Mutating a nanobody against an Ohr peroxiredoxin

The target was an Ohr-subfamily peroxiredoxin from Bacteroidota, possibly one domain of it: MESQHQMKTPITHGAPVITSQVNDLQKVWYTGRVSVTGGRDGRARSSDGQLDLGLSQPGSKKPGSNPEQLLAAGWSACFTSAMQLNAPALGVALPEGTRVEAEVDLATGTGGYFISARLQVILPGLDDTLAAELVKTAHGSCPYSKATKGNINVDIRVVV

The starting nanobody, numbered sequentially along its chain, was: QVQLQESGGGLVQPGGSLRLSCAASGRISSDSDMSWFRQAPGKEREFVAVARSYGNTTFYADSVQGRFTVSRDDAKNTVYLQMNSLKPEDTAVYYCAIVQPLPFFEPITYWGQGTQVTVSA

The predicted pose of the binder on its target:
Amino acid sequence: MESQHQMKTPITHGAPVITSQVNDLQKVWYTGRVSVTGGRDGRARSSDGQLDLGLSQPGSKKPGSNPEQLLAAGWSACFTSAMQLNAPALGVALPEGTRVEAEVDLATGTGGYFISARLQVILPGLDDTLAAELVKTAHGSCPYSKATKGNINVDIRVVV
Amino acid sequence: QVQLQESGGGLVQPGGSLRLSCAASGRISSDSDMSWFRQAPGKEREFVAVARSYGNTTFYADSVQGRFTVSRDDAKNTVYLQMNSLKPEDTAVYYCAIVQPLPFFEPITYWGQGTQVTVSA
């Protein structure tokens, strides 16, 4: 006989508490798996061992990264790949010395905590007009850029 | 495997119009971008226009903005370049290119053989 505490349907293992379906995905090409403990004082580890780092607050005695640095790094890598994919249609290649200098803020405002971002895209020697178009196209196609669009303050600038 | 064939080039007077076509044979992905380039004698090949698959947007070199229109027909795997108000400076071999993205790899670029456009009085 079930008890009152057991009258509820058991939680199905793996059932989501929150589901959001925004896009119609046709194929998943890769899934990164990361386990995080401790939040801003803890550790992040990937299942394949390629990511393994401590997490700490900026300015603390404990060495570590933070969510803002991780977002900045992930977004910058994604953005660079998006530029590589879109460059041939403009007849260019990413020049030597290409990099993304990213800043991600943890900020407060009306409604609580927010992030904001500034990406400075450095494309040494590339034609100004083609560089600007490449950056605009990359921002439109980069998965990180699509994920943040309309939700945070973003400035993206190009330096040639 | 993919082959591109340009057509529509020729001799035209200044102020005239031409319409270039470039048809792809073989299979291309729907997320490919379709571009036009040109190369005048003694000059490097330069970008002219792109019809992008993402966002269905177009972009043009400053030298052709307002005079040229790029368009695409995905059902026919064909890109077009409508060239109006042609100038002697537009004289070049025009090439189409189709850029097919690949996850985790460099994109594949297919080039056409080119079609001559000559604008002379």

All structures and changes in binding were computed predictions, and none was measured.

Round 1. With the starting design as the reference, the first mutation was D33→N in CDR1, where the aspartate lay against target A89. The variant ranked far worse. The model could not place it reliably on the target. Asparagine keeps nearly the same shape, so the lost charge may have mattered in this background, though a contact with alanine did not explain why.

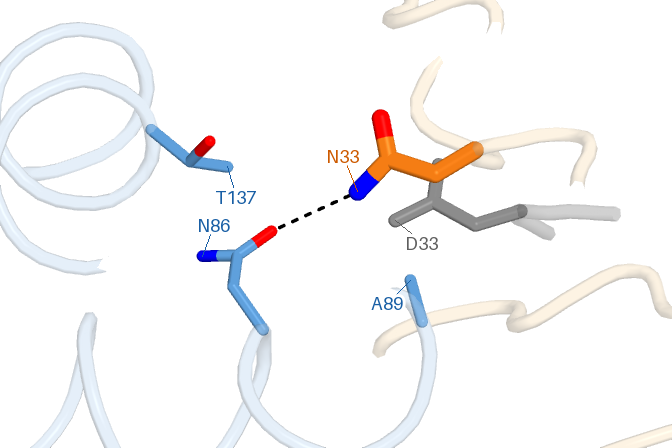
D33→N near target N86, A89 and T137, with the old side chain gray, the new one orange and target residues blue. Each close-up shows one of several predicted models, with close polar atoms joined by dashes; some don't hold up in repeat predictions, and the text doesn't count them.

Round 2. The mutations were R52→W/Y54→F/F59→Y in CDR2 and P103→V in CDR3. R52 had formed a salt bridge to target E133 and a hydrogen bond to T137, while Y54 had hydrogen-bonded to the G140 backbone and touched K146. F59 had rested on target L90 and E133, and P103 on W29. Together they ranked far worse. No dependable binding geometry emerged. Removing the arginine charge and tyrosine hydroxyl plausibly cost polar anchors, but the four effects could not be separated.

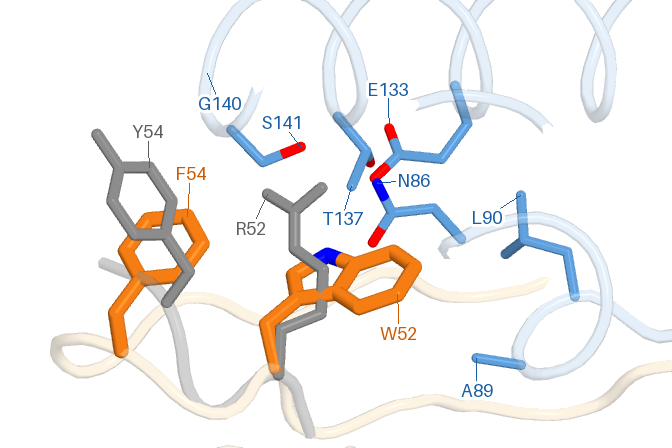
R52→W and Y54→F, overlaid on the reference pose, near target E133, T137 and G140.

Round 3. P103→E replaced the CDR3 proline that leaned on target W29. The ranking was essentially unchanged, and the reference stayed. Glutamate still touched W29, and binder F105 picked up target S81, A82 and L85. The glutamate's methylene groups may have stood in for the proline ring.

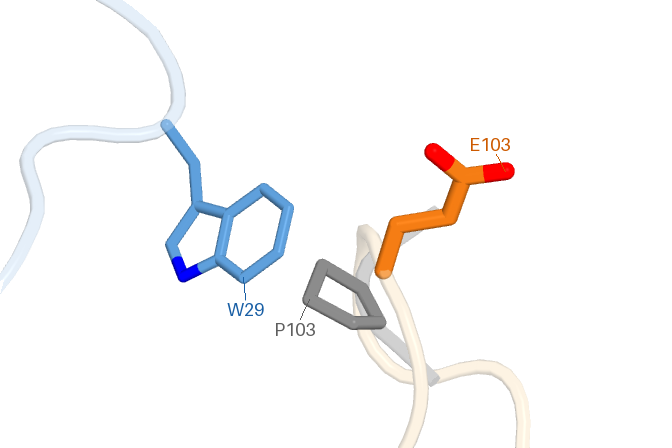
P103→E beside target W29.

Round 4. P107→T changed a later CDR3 proline, which had contacted L85 and P88 on a target helix. This variant ranked better and became the reference. Threonine kept only L85, but binder F105 gained target S81, and framework D62 gained packing and a hydrogen bond with target T129. Releasing the proline's backbone constraint may have let the loop, and the nanobody with it, settle more favorably.

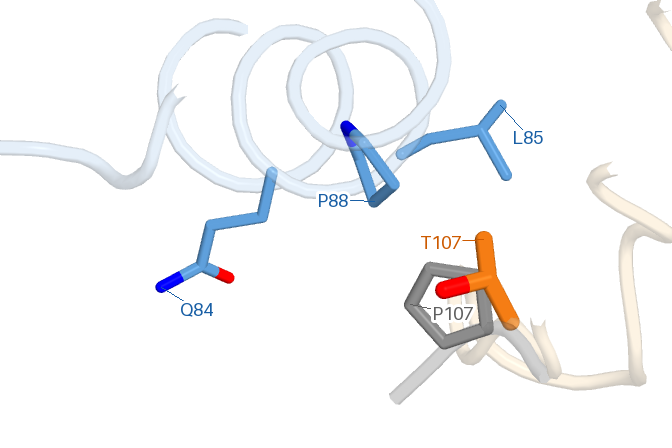
P107→T with target Q84, L85 and P88.

Round 5. F105→Q put a polar amide in place of a CDR3 ring that sat against target S81, A82, L85 and P143. The result ranked worse. Glutamine retained only S81. This largely nonpolar patch probably favored a broad hydrophobic side chain, which could cover several residues at once.

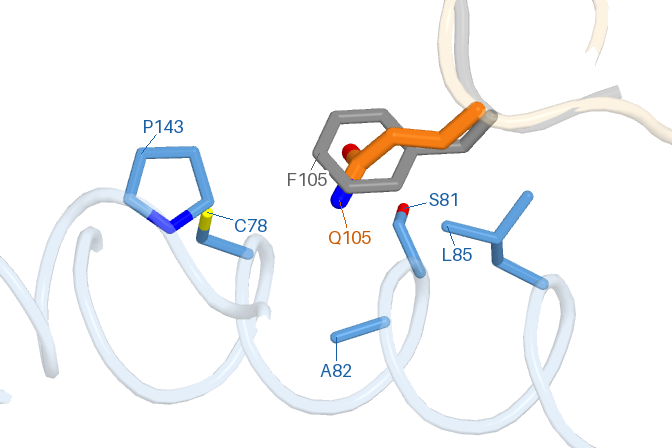
F105→Q among target C78, S81, A82, L85 and P143.

Round 6. Four CDR3 mutations came together, P103→L/F104→K/F105→Y/T109→N. P103 had touched target W29, F104 both W29 and Y30, and F105 the patch around A82, while T109 had only grazed P88. The combination ranked far worse. L103 and N109 behaved like their predecessors, but K104 found no lasting partner and Y105 held only S81. Binder F59 also lost target L90, and D62 its packing on T129. Weakened aromatic packing was a likely cause, although no mutation was isolated.

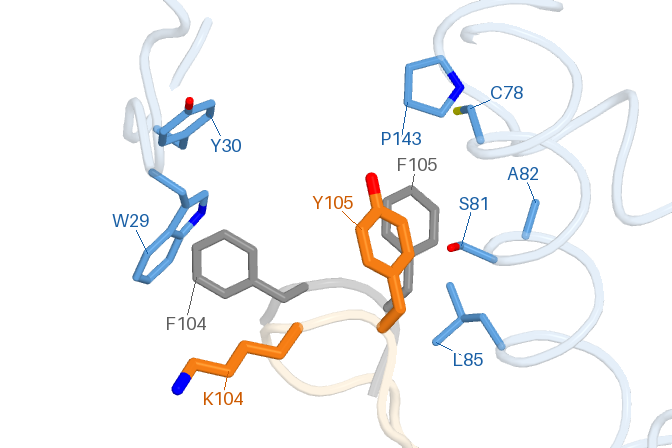
F104→K and F105→Y near target W29, Y30, S81, A82, L85 and P143.

Round 7. D33→N/R52→Y/S53→A/Y54→E altered CDR1 and CDR2. In the reference, D33 touched target A89 and R52 bonded to E133 and T137, while neither S53 nor, by now, Y54 had a persistent contact. The set ranked better and was carried forward with T107 as the new reference. Y52 hydrogen-bonded to target E133 and lay against T137. N33 kept A89, A53 stayed out of contact, E54 brushed G140, and binder D62 lost its packing on T129. Tyrosine may have suited the site by pairing a hydrogen-bond donor with a rigid ring, but the gain belonged to the set. The contrast with round 1 suggested that the effect of D33→N depended on the surrounding sequence.

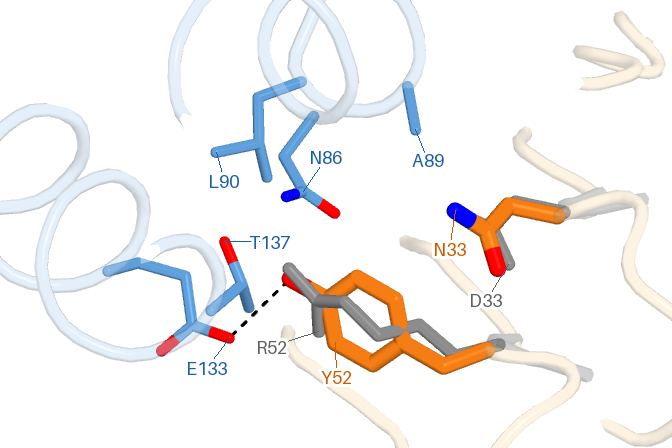
R52→Y and D33→N with target N86, A89, L90, E133 and T137.

Round 8. F59→Y added a hydroxyl to the CDR2 ring that rested on target L90 and E133. It ranked worse than the reference. Tyrosine kept both contacts and added a hydrogen bond to the target's T129 backbone, but framework F47 lost target L130. Accommodating the hydroxyl may have disturbed neighboring hydrophobic packing by more than the new bond repaid.

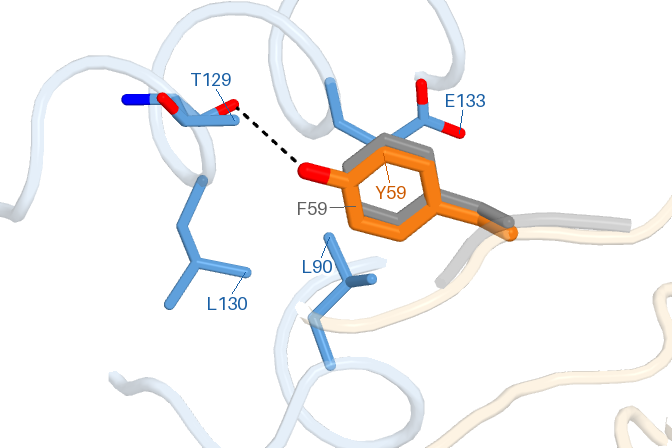
F59→Y beside target L90, T129, L130 and E133.

Round 9. N33→Y/S35→N in CDR1 were combined with P103→T/T107→S in CDR3. N33 had touched target A89, S35 had hydrogen-bonded to its backbone, and P103 and T107 had contacted W29 and L85 respectively. A far worse ranking followed. Y33 gained a hydrogen bond to target N86, but N35 merely touched A89 without the backbone bond. T103 kept W29, S107 skimmed L85 and P88, and binder D62 again packed against T129. Binder F104 lost Y30, and F105 lost A82 and L85. The larger CDR1 side chains may have crowded the site while CDR3 loosened.

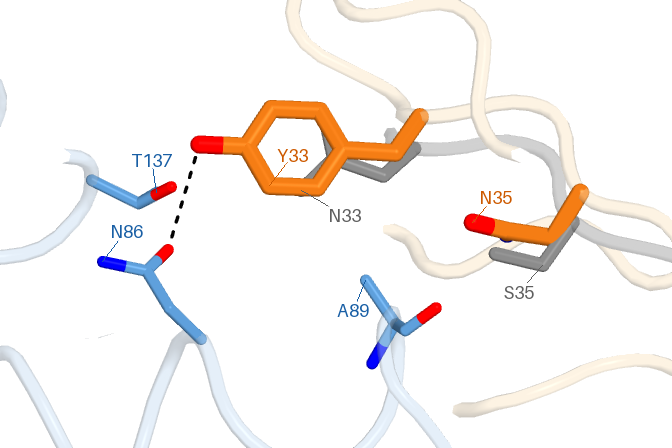
N33→Y and S35→N near target N86, A89 and T137.

Round 10. F59→T exchanged the ring against target L90 and E133 for a small, branched side chain. The design ranked far worse. The prediction gave no trustworthy arrangement of the complex. Threonine was probably too short and polar to cover L90. Together with round 8, this suggested a preference for a large ring with a nonpolar tip.

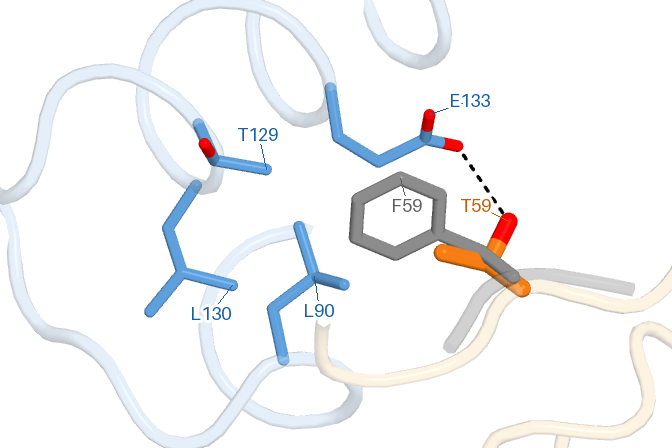
F59→T with target L90, T129, L130 and E133.

Round 11. S35→T/Y52→T/F104→I/T107→V spanned all three CDRs. S35 had bonded to the target's A89 backbone, Y52 had engaged E133 and T137, F104 had covered W29 and Y30, and T107 had touched L85. This set ranked far worse. T35 preserved its hydrogen bond, but T52 had no stable contact, I104 only grazed W29, and V107 only brushed L85 and P88. The shorter replacements for the two aromatics likely lacked reach, though their shares of the loss were unknown.

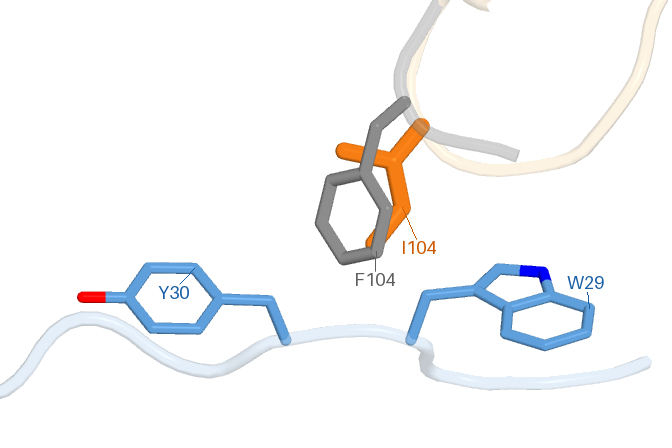
F104→I beside target W29 and Y30.

Round 12. Y52→K/E54→L/P101→Y/F104→V changed CDR2 and CDR3. Y52 had contacted target E133 and T137, and F104 had contacted W29 and Y30, whereas E54 and P101 had only skirted G140 and L85 respectively. The variant ranked far worse. Yet K52 formed a salt bridge to E133 and a hydrogen bond to T137, and Y101 lay on L85 and bonded to N86. L54 remained marginal, and V104 kept only W29. The new polar bonds may not have offset the loss of rings at 52 and 104, or removing P101 may have reshaped the loop.

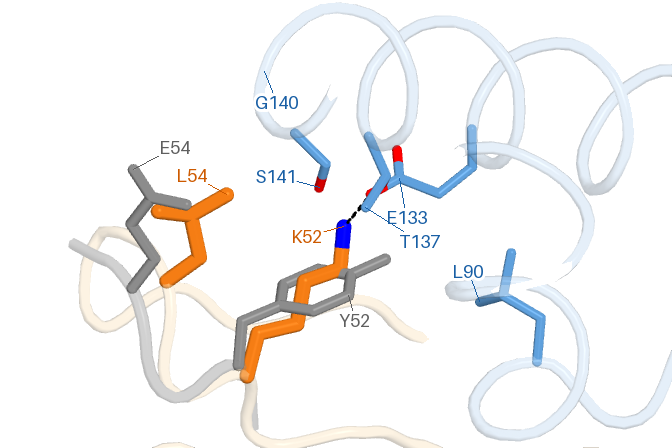
Y52→K and E54→L near target E133, T137, G140 and S141.

Round 13. Y52→I alone replaced the tyrosine that hydrogen-bonded to target E133 and rested on T137. It ranked far worse. Isoleucine kept T137 but could not bond to E133, and binder F47 lost target L130. A new salt bridge between binder E54 and target K146 did not compensate. Position 52 therefore seemed to need the length and polar tip to engage E133.

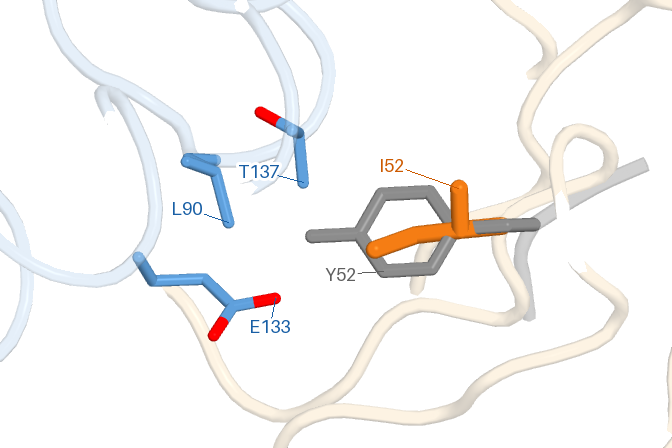
Y52→I with target L90, E133 and T137.

Round 14. P103→T was tested by itself at the CDR3 contact with target W29. The ranking was worse. Threonine still touched W29, but binder F104 lost target Y30, and F105 lost S81 and A82. Since glutamate had been tolerated in the starting design, proline did not appear strictly required. The branched threonine may instead have bent the loop and displaced the neighboring rings.

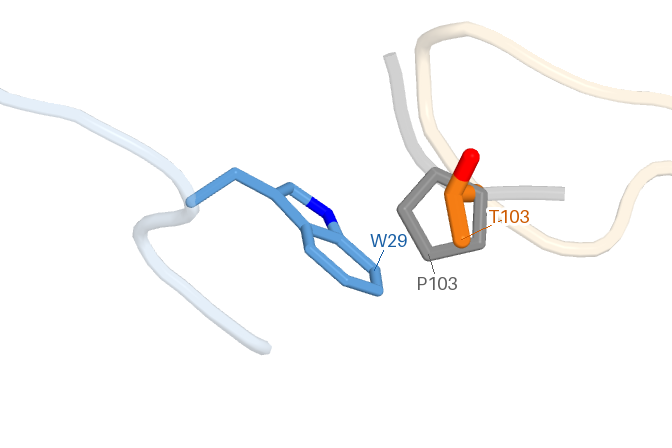
P103→T next to target W29.

Round 15. T107→S removed a methyl group from the CDR3 residue touching target L85. The variant ranked about level with the reference, which was retained. Serine made only glancing contact with L85 and P88. The methyl apparently mattered little, consistent with the round 4 gain arising from loss of proline or from a hydroxyl that both residues offer.

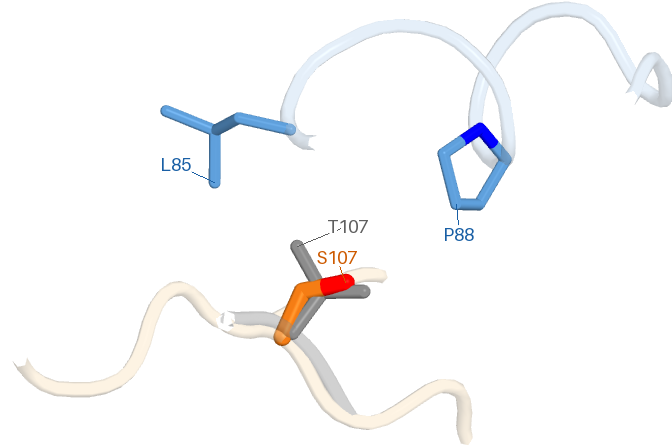
T107→S near target L85 and P88.

The best design overall came from round 7 and carried D33→N/R52→Y/S53→A/Y54→E/P107→T. It ranked far better than the start, with a confidently predicted interface.

Its sequence was: QVQLQESGGGLVQPGGSLRLSCAASGRISSDSNMSWFRQAPGKEREFVAVAYAEGNTTFYADSVQGRFTVSRDDAKNTVYLQMNSLKPEDTAVYYCAIVQPLPFFETITYWGQGTQVTVSA

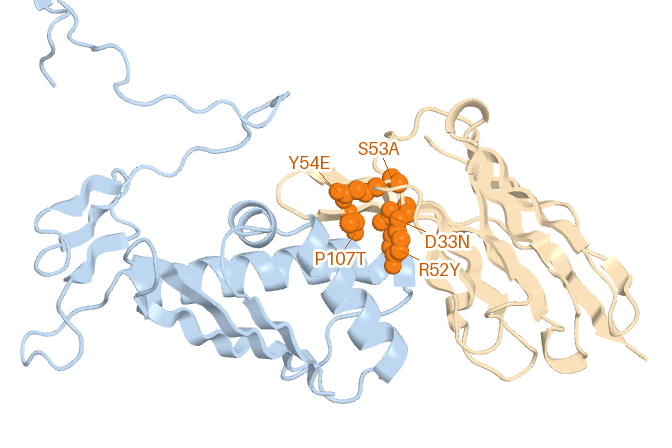
The whole final complex, with the target pale blue, the binder pale orange and side chains differing from the start as orange spheres.

The predictions favored a binder that covered the target's helical face with aromatic rings and a few well-placed hydrogen bonds. Single mutations supported tyrosine at binder position 52, reaching target E133 and T137, phenylalanine at 59 against L90, and phenylalanine at 105 over S81, A82, L85 and P143. Binder F104 on target W29 and Y30 also looked important, although it was only changed in combinations. Proline at 103 and threonine or serine at 107 appeared to support this CDR3 packing.

Around target P88 to G91, the favored design used a small hydroxyl at binder position 35 to bond to the A89 backbone, with N33 alongside. Binder V99 and framework F37 and F47 supplied hydrophobic cover but were never varied, nor was D62, which bonded to target T129.

The predictions disfavored replacing the rings at 52, 59 and 105 with smaller or nonaromatic side chains, adding a hydroxyl at 59, threonine at 103, proline at 107, and D33→N alone in the starting sequence. Extra hydrogen bonds or salt bridges repeatedly failed to raise predicted binding when existing packing was lost.